The chemical problem here was a small, mixed surface. Our target was a DUF2867 domain-containing protein from unclassified Mesorhizobium, and the stretch shown may be only one domain of it. The site offered a loop with greasy and acidic residues side by side, then the exposed edge of a strand, then a helix carrying positive charge. A binder had to satisfy all three at once.

The target sequence: MTSITLTFPDPEGALAGAQFADRYALTTEGLALTAMGAAERVLARTPRWVGRLTQLRNLAVGPLGLKTGADPGAPPESRIGIFPLISQAQGKVVLGLDDWHLDFRVLVEVADLGAGRQEVAASTIVKTHNLFGRAYLAIIKPFHRMIVPAMLAQVLAK

The binder was an 89-residue minibinder, and its starting sequence was: MKLLSTEDIKFSNGNTLTIKKYKDDDDGIEYVKLYLYDEYGDIVGREPKTTMSPEKIEKFIEAIKKYRDKGEKIDAKKIIKLIEEFKNQ

The two are predicted to dock like this:
Amino acid sequence: MTSITLTFPDPEGALAGAQFADRYALTTEGLALTAMGAAERVLARTPRWVGRLTQLRNLAVGPLGLKTGADPGAPPESRIGIFPLISQAQGKVVLGLDDWHLDFRVLVEVADLGAGRQEVAASTIVKTHNLFGRAYLAIIKPFHRMIVPAMLAQVLAK
Amino acid sequence: MKLLSTEDIKFSNGNTLTIKKYKDDDDGIEYVKLYLYDEYGDIVGREPKTTMSPEKIEKFIEAIKKYRDKGEKIDAKKIIKLIEEFKNQ
């Protein structure tokens, strides 16, 4: 049984003054993932039930002019799934968007634990800009808590 | 700047105090960052940088764990007060 643990990141490096952050992590064996490879497994695949929830969100917020992800015409190397790529470094990939109601970052990190084991973590960091952003975050948090562990578990699927 | 350790202390009210110790590569001084998270991930308290000797950091963590073990609740005001008490020792 794969155990996904909830921890908390250092939010300031990604978004100074963030109001929300969480970090979900699991341990892999024998996969030898890069951070980019892990990010592709986590973010480029969408479980069907997650896709239905995303469609519901887009229907609810689309008329408000909120960004729903990367530009569909953007080059594949500039994004992973719907998430625009901001940076990549040794063991760390950063994705995210800035919008009028909030900015968010998704961090995918891979750390070597030795003996063929790795920790793969997905962090979400959010800085809200106004009351609407705070309300939006409050509404999506229960869905976020369901979706991120499911997305992270995909790292184990080949 | 290099992360040395992380300590997550979860309290009965669902709040988690995260204590992250860093070493500044330029001067070799250790410092801590503290963040208080509620059970939903909201950051309800923060001390983004303070310095403590390694002995003070260990004593601070042990004091926080004793406070948790008594069943006490933690909020931002209490964390700030505790930090000031340990800085002034």

On the target, the loop ran through Phe8, Pro9, Asp10, Pro11 and Glu12, the strand edge through Gln19, Phe20 and Ala21, and the helix presented Lys141 and Arg145. In the starting model, the binder's Lys33 paired with Asp10, its Arg46 with Glu12 and its Asp42 with Lys141. Tyr35, Tyr37 and Ile43 supplied most of the nonpolar contact, while the backbones of Gly41 and Ile43 hydrogen-bonded to those of target Ala21 and Gln19.

Everything that follows, structures and binding outcomes alike, was computed from models of the two proteins together; nothing was measured. Each candidate was compared with the running best and replaced it only if it was predicted to bind better.

### Candidate 1: D42T/R46I

This double mutation was predicted to bind much worse, and the running best stayed put. Asp42, in a binder loop, had formed a salt bridge with target Lys141. Arg46, on the fourth strand, had paired with Glu12, packed against Gly17 and hydrogen-bonded through its side chain to the backbone of Ala18. The new model gave no reliable placement, so the replacements' contacts could not be read. Both mutations removed a charge that had faced its opposite, which probably hurt, though we could not apportion the loss.

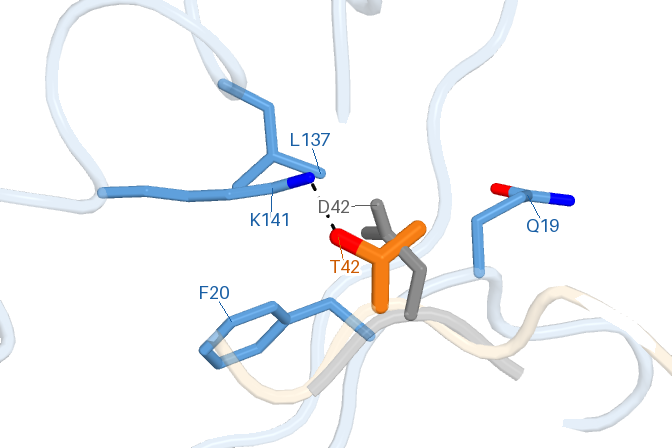
Binder D42T near target Gln19, Phe20, Leu137 and Lys141, with the old side chain in gray, the new one in orange and the target's residues in blue. Throughout, dashed lines are the polar contacts of just the one model drawn; a bond that most other predictions lack is treated as absent in the text.

### Candidate 2: T18Y/I43D

Again the modelled interface deteriorated badly, and neither mutation was kept. Thr18, on the second strand, had made only slight contact with target Phe8. Ile43 had been far busier, packing against Pro11, Gln19 and Phe20 while its backbone hydrogen-bonded to that of Gln19. No dependable pose emerged for the pair. A charged aspartate was likely a poor substitute for isoleucine beside Pro11 and Phe20, but the tyrosine at 18 may have contributed.

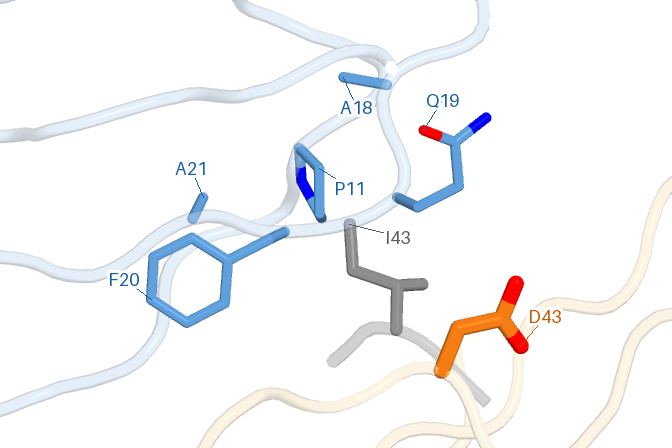
Binder I43D with target Pro11, Ala18, Gln19, Phe20 and Ala21.

### Candidate 3: D8N/Y35F

Here the prediction hardly moved, so the running best was retained. Tyr35, on the third strand, had packed on target Asp10, Pro11 and Glu12 and hydrogen-bonded to Asp10; Phe35 kept the packing and gave up the hydrogen bond. On the first strand, Asp8 had lightly touched Thr7 and Phe8, and Asn8 made no steady contact. Lys20 also lost its hydrogen bond to the backbone of Phe8. The retained aromatic packing may have cushioned these losses.

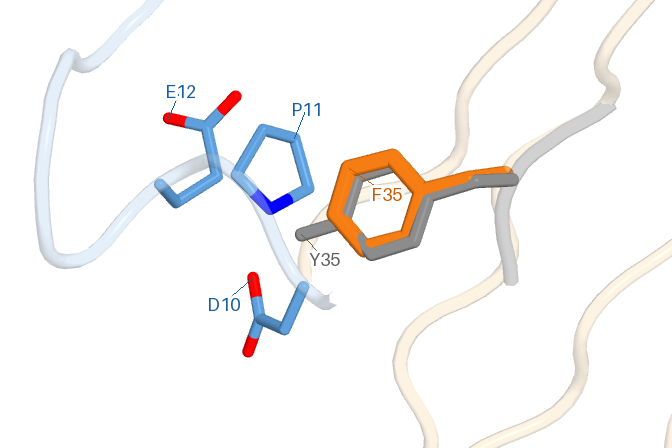
Binder Y35F against target Asp10, Pro11 and Glu12.

### Candidate 4: D42S/I43K

This candidate was a much poorer predicted binder, and it was dropped. Two neighbouring loop residues had changed together: the partner of target Lys141, and the isoleucine lying against Pro11, Gln19 and Phe20. Once more, no trustworthy pose was available. Serine could not replace aspartate's negative charge, and lysine brought a positive one to a largely nonpolar contact. Either change could plausibly have done the damage.

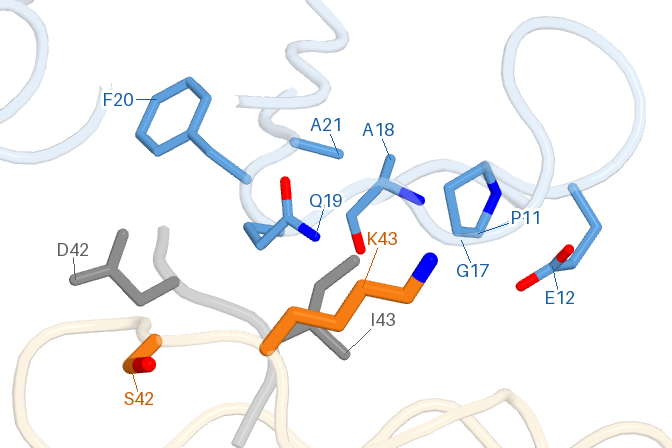
Binder I43K and D42S, laid onto the earlier design's pose, with target Pro11, Glu12, Gly17, Ala18, Gln19, Phe20 and Ala21.

### Candidate 5: Y35F/I64A

The pair was predicted to bind better and became the running best, so Phe35 and Ala64 were carried forward. Phe35 still packed on target Asp10, Pro11 and Glu12, without tyrosine's hydrogen bond to Asp10. Residue 64, on the binder's first helix, had no steady target contact before or after. Losing a hydrogen bond does not explain a gain, and the contacts could not tell us which mutation helped.

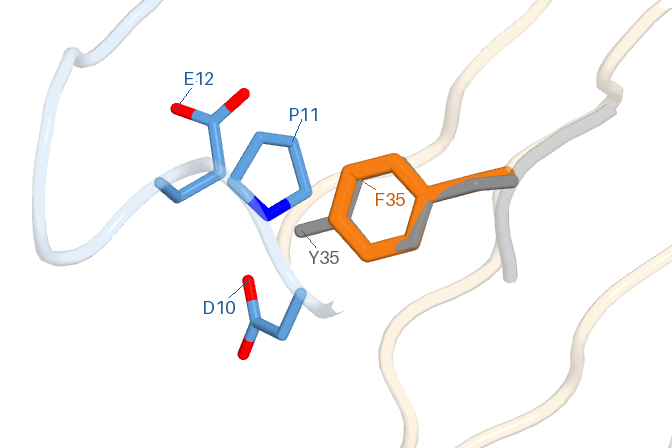
Binder Y35F beside target Asp10, Pro11 and Glu12.

### Candidate 6: D8N/E39D

The prediction turned much worse, and both mutations were discarded. Neither Asp8 nor Glu39, a loop residue, had held steady target contact in the running best. Asn8 found none either, and Asp39 only grazed Arg145. So large a drop was not explained by the contacts. D8N had made little difference alongside Y35F, which cast some suspicion on E39D without proving it.

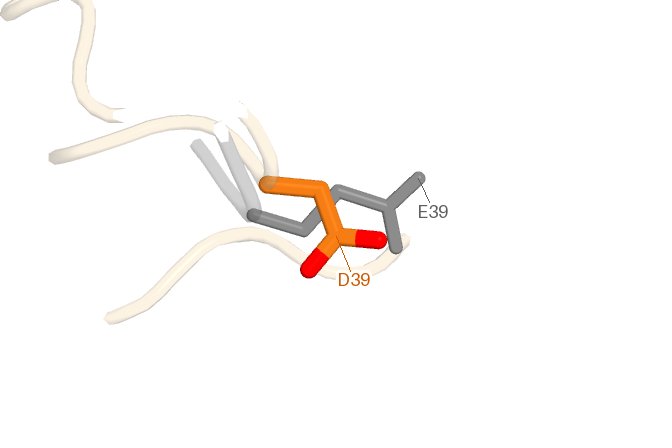
Binder E39D, with no target residue close enough to be drawn.

### Candidate 7: D8N/K20A

With a different partner for D8N, the modelled interface improved, and Asn8 and Ala20 joined the running best. Asn8 now packed on target Thr7 and Phe8, and its side chain hydrogen-bonded to the backbone of Phe8. Lys20, on the second strand, had packed on Pro9 and Asp10; the smaller alanine kept only Asp10. Thr18 gained a hydrogen bond to the backbone of Phe8, and Tyr22 packed on Asp10. The neutral, polar asparagine seemed to suit this loop, though the gain belonged to the pair.

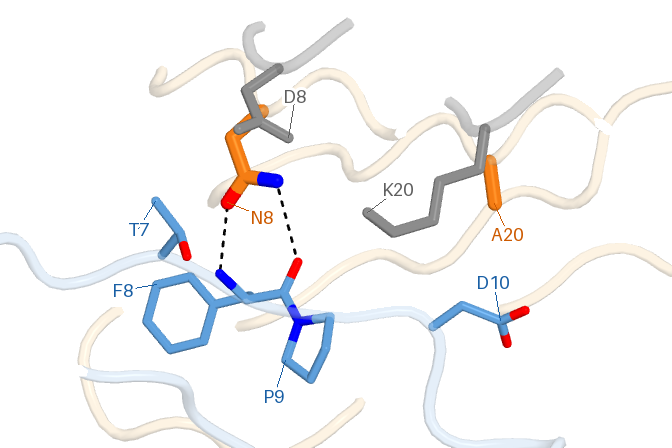
Binder K20A and D8N around target Thr7, Phe8, Pro9 and Asp10.

### Candidate 8: K2E/D26E

This one was predicted to bind about as well as the running best, which therefore stood. Residue 2 lay on the first strand and residue 26 in a loop. Neither touched the target steadily, before or after. With both side chains away from the interface, a near-neutral result was unsurprising, even though K2E reversed a charge.

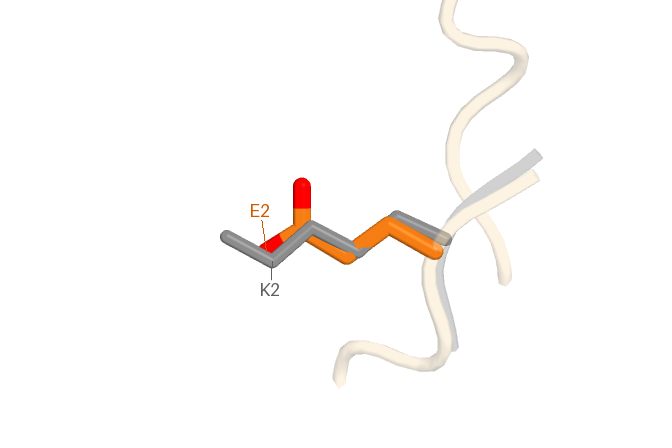
Binder K2E, with no target residue close enough to be drawn.

### Candidate 9: T16D/Y40F

A poorer predicted binder resulted, and the running best was unchanged. Residue 16, on the second strand, packed on target Phe8 as threonine and as aspartate. In the neighbouring loop region, Tyr40 had packed on Arg145, whereas Phe40 made only faint contact with Phe20, Lys141 and Arg145. Asn8 also lost its packing on Thr7 and Phe8. A charged residue against the Phe8 ring may have been unfavourable, but the weakened contact at 40 was an equally open explanation.

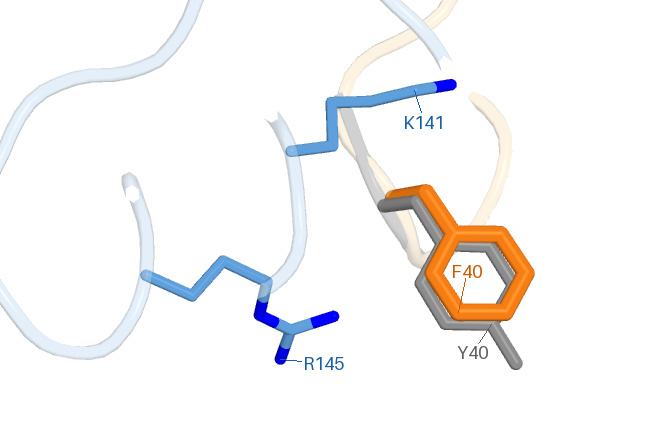
Binder Y40F near target Lys141 and Arg145.

### Candidate 10: N8W/A20Y

Two large aromatics went in, and the pair was predicted to bind worse; Asn8 and Ala20 stayed. Trp8 kept its packing on target Thr7 and its hydrogen bond to the backbone of Phe8, but no longer packed on Phe8. Tyr20 packed on Pro9 and Asp10 and hydrogen-bonded to the backbones of Phe8, Pro9 and Asp10. Elsewhere, Pro48 gained contact with Glu12, while Thr18 lost its hydrogen bond to Phe8. Extra contacts had not brought a better prediction; perhaps the added bulk crowded this strand.

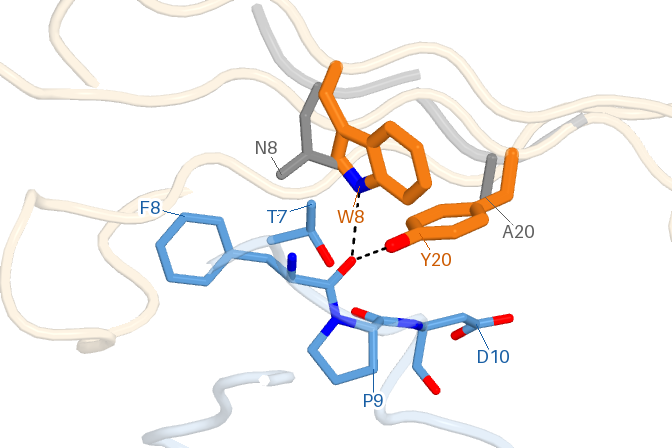
Binder A20Y and N8W with target Phe8, Pro9, Asp10 and Thr7.

### Candidate 11: K33Y/G41L

The modelled interface deteriorated sharply, and both mutations were rejected. Lys33, on the third strand, had only lightly touched target Asp10 and Glu12 in the running best, although it had formed a salt bridge with Asp10 at the start. Gly41 had joined its backbone to that of Ala21 through a hydrogen bond. The new pose was too uncertain to read. Losing a positive charge near two acids may have mattered, as may leucine's bulk where glycine had been.

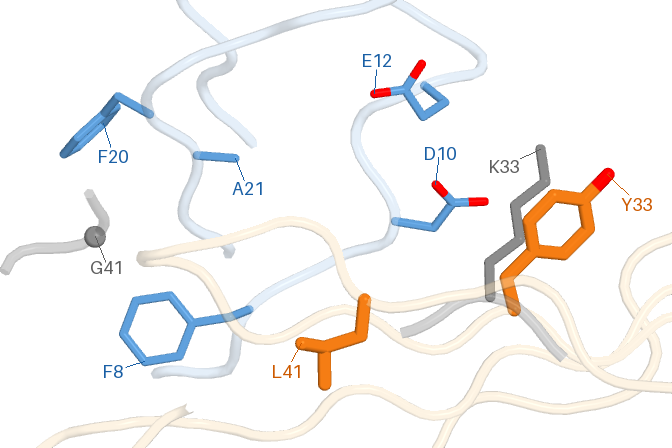
Binder K33Y and G41L, laid onto the earlier design's pose, with target Phe8, Asp10, Glu12, Phe20 and Ala21.

### Candidate 12: T18I/F35L

This pair was predicted to bind worse, leaving the running best in place. Ile18 packed on target Phe8 but gave up threonine's hydrogen bond to that residue's backbone. Leu35 reached only Asp10, where Phe35 had also covered Pro11 and Glu12. Asn8 lost its packing on Phe8, and Ile43 its packing on Pro11. Leucine lacks the flat aromatic face that phenylalanine offered, a likely part of the loss, though not one we could separate from T18I.

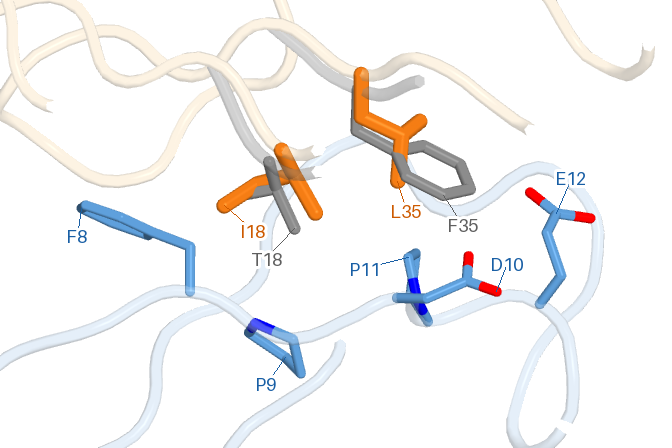
Binder F35L and T18I against target Phe8, Pro9, Asp10, Pro11 and Glu12.

### Candidate 13: F35W/I43L

Far from neutral, these seemingly conservative mutations made a much poorer predicted binder, and neither was kept. Trp35 packed on the same target residues as Phe35: Asp10, Pro11 and Glu12. Leu43 kept its backbone hydrogen bond to Gln19 and its packing there, but lost Pro11. That single lost contact seemed too little to account for the size of the drop. A larger ring at 35 may have fitted less well, but the contacts did not show it.

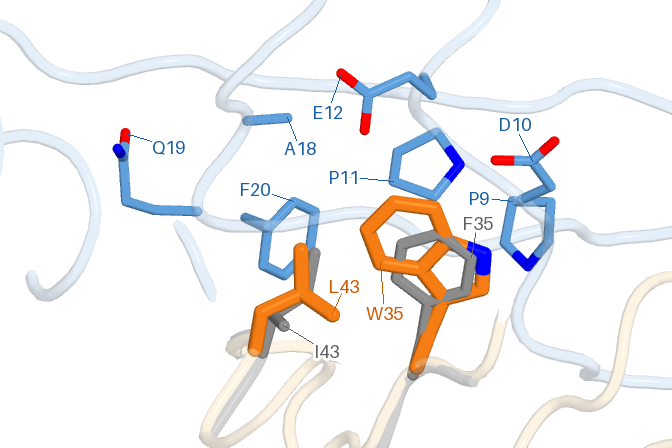
Binder F35W and I43L with target Pro9, Asp10, Pro11, Glu12, Ala18, Gln19 and Phe20.

### Candidate 14: E39D/R46P

Much weaker binding was predicted, and the running best held. Residue 39 grazed target Phe8 and Arg145 with either acid. At 46 the contrast was stark: arginine's salt bridge with Glu12, packing on Gly17 and hydrogen bond to the backbone of Ala18 all vanished, and proline made no steady contact. Asn8 and Ile43 lost packing too. Proline has no charge to offer Glu12, a probable cost, but E39D had now appeared in two poor candidates and could not be cleared.

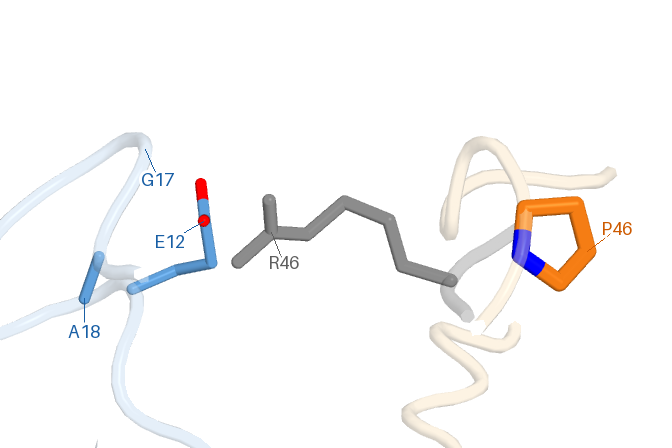
Binder R46P near target Glu12, Gly17 and Ala18.

### Candidate 15: T6I/I79A

The pair was a better predicted binder, so Ile6 and Ala79 entered the running best. Thr6, on the first strand, had lacked steady target contact; Ile6 packed on Pro9. Residue 79, on the second helix, stayed out of contact throughout. Ile43 gained packing on Phe20, while Ala20 and Tyr22 lost theirs on Asp10. A nonpolar side chain against proline was a sensible source of improvement, but I79A might have contributed indirectly.

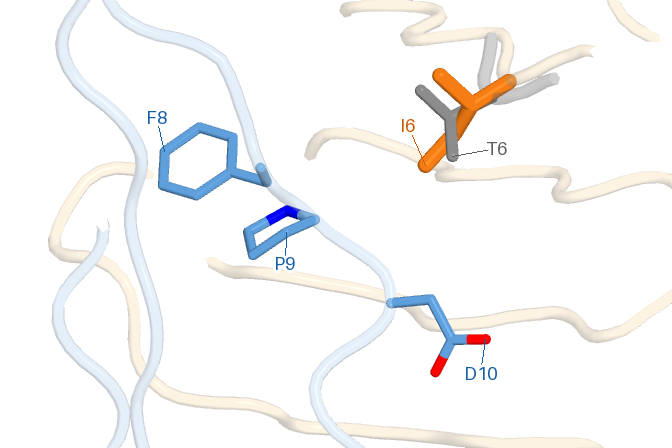
Binder T6I beside target Phe8, Pro9 and Asp10.

### Candidate 16: K2E/D25E

No real change was predicted, and the running best remained. Lys2 and the loop residue Asp25 had no steady contact with the target, and neither did their glutamate replacements. As with K2E's earlier appearance, distance from the interface offered the simplest reading.

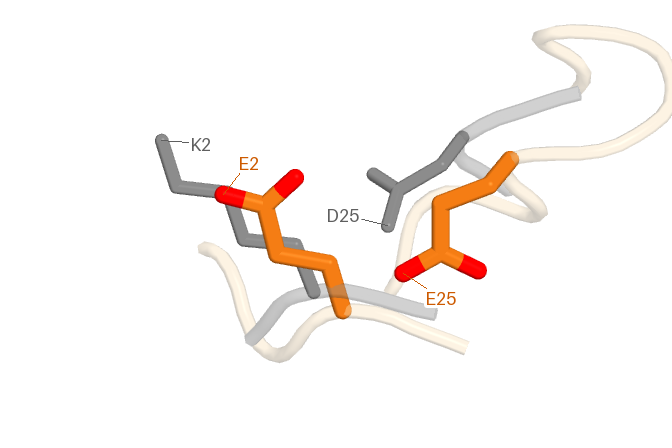
Binder K2E and D25E, with no target residue close enough to be drawn.

### Candidate 17: I6R/Y37E

This combination was predicted to bind much worse and was not adopted. Ile6 had packed on target Pro9. Tyr37, on the third strand, had packed on Phe8, Pro9 and Ala21, with a side-chain hydrogen bond to the backbone of Pro9. No reliable pose showed what replaced them. Both mutations put charge where nonpolar contact had been, which probably hurt, but their shares remained unknown.

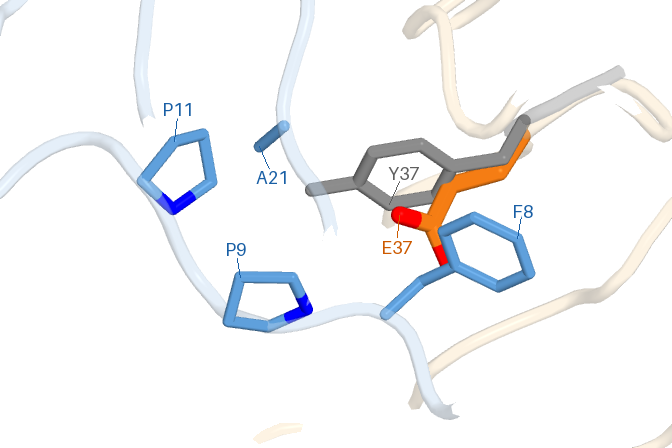
Binder Y37E, laid onto the earlier design's pose, with target Phe8, Pro9, Pro11 and Ala21.

### What this target wants

The running best after candidate 15 was therefore the overall best, and it was predicted to bind far better than the starting design. It carried T6I, D8N, K20A, Y35F, I64A and I79A.

The final binder sequence: MKLLSIENIKFSNGNTLTIAKYKDDDDGIEYVKLFLYDEYGDIVGREPKTTMSPEKIEKFIEAAKKYRDKGEKIDAKKAIKLIEEFKNQ

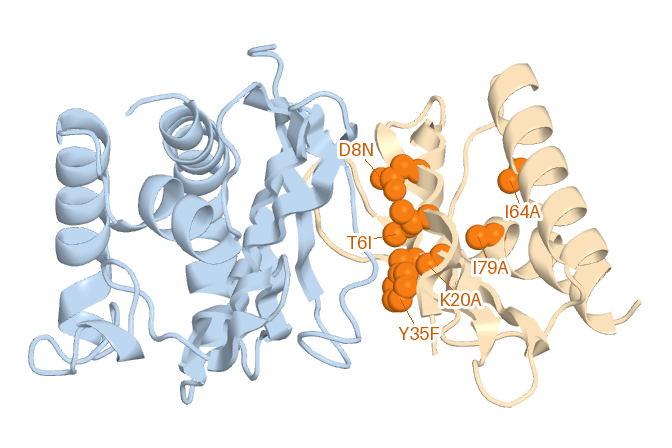
The whole final complex, with the target in pale blue, the binder in pale orange and the side chains that differ from the start as orange spheres.

For the target's Phe8 to Glu12 loop, the predictions favor a mostly nonpolar face with well-placed polar groups. That means phenylalanine at binder position 35, tyrosine at 37 and isoleucine at 6, with asparagine at 8 and threonine at 18 reaching the backbone of Phe8. Alanine at 20 did well beside Asn8; large aromatics at 8 and 20 together did not. At 35, leucine and tryptophan both appeared in poorer candidates, each with a second mutation.

Charge should answer charge: Lys33 toward target Asp10, Arg46 toward Glu12, Asp42 toward Lys141. Every candidate that removed one of these was predicted to be much worse, though always with another mutation present. At the strand edge, the predictions favor keeping Gly41 and Ile43, whose backbones pair with Ala21 and Gln19. Aspartate, lysine and leucine at 43 all featured in much poorer candidates.

The things to avoid are charge in the nonpolar contacts at 6, 37 and 43, and bulk added merely to collect contacts. Glu39 is best left alone, for reasons the contacts do not reveal. Positions 2, 25 and 26 seem tolerant of glutamate, and alanine at 64 and 79 was compatible with improvement. Since mutations came in pairs, these remain leanings of the predictions, and whether the design truly binds is still unknown.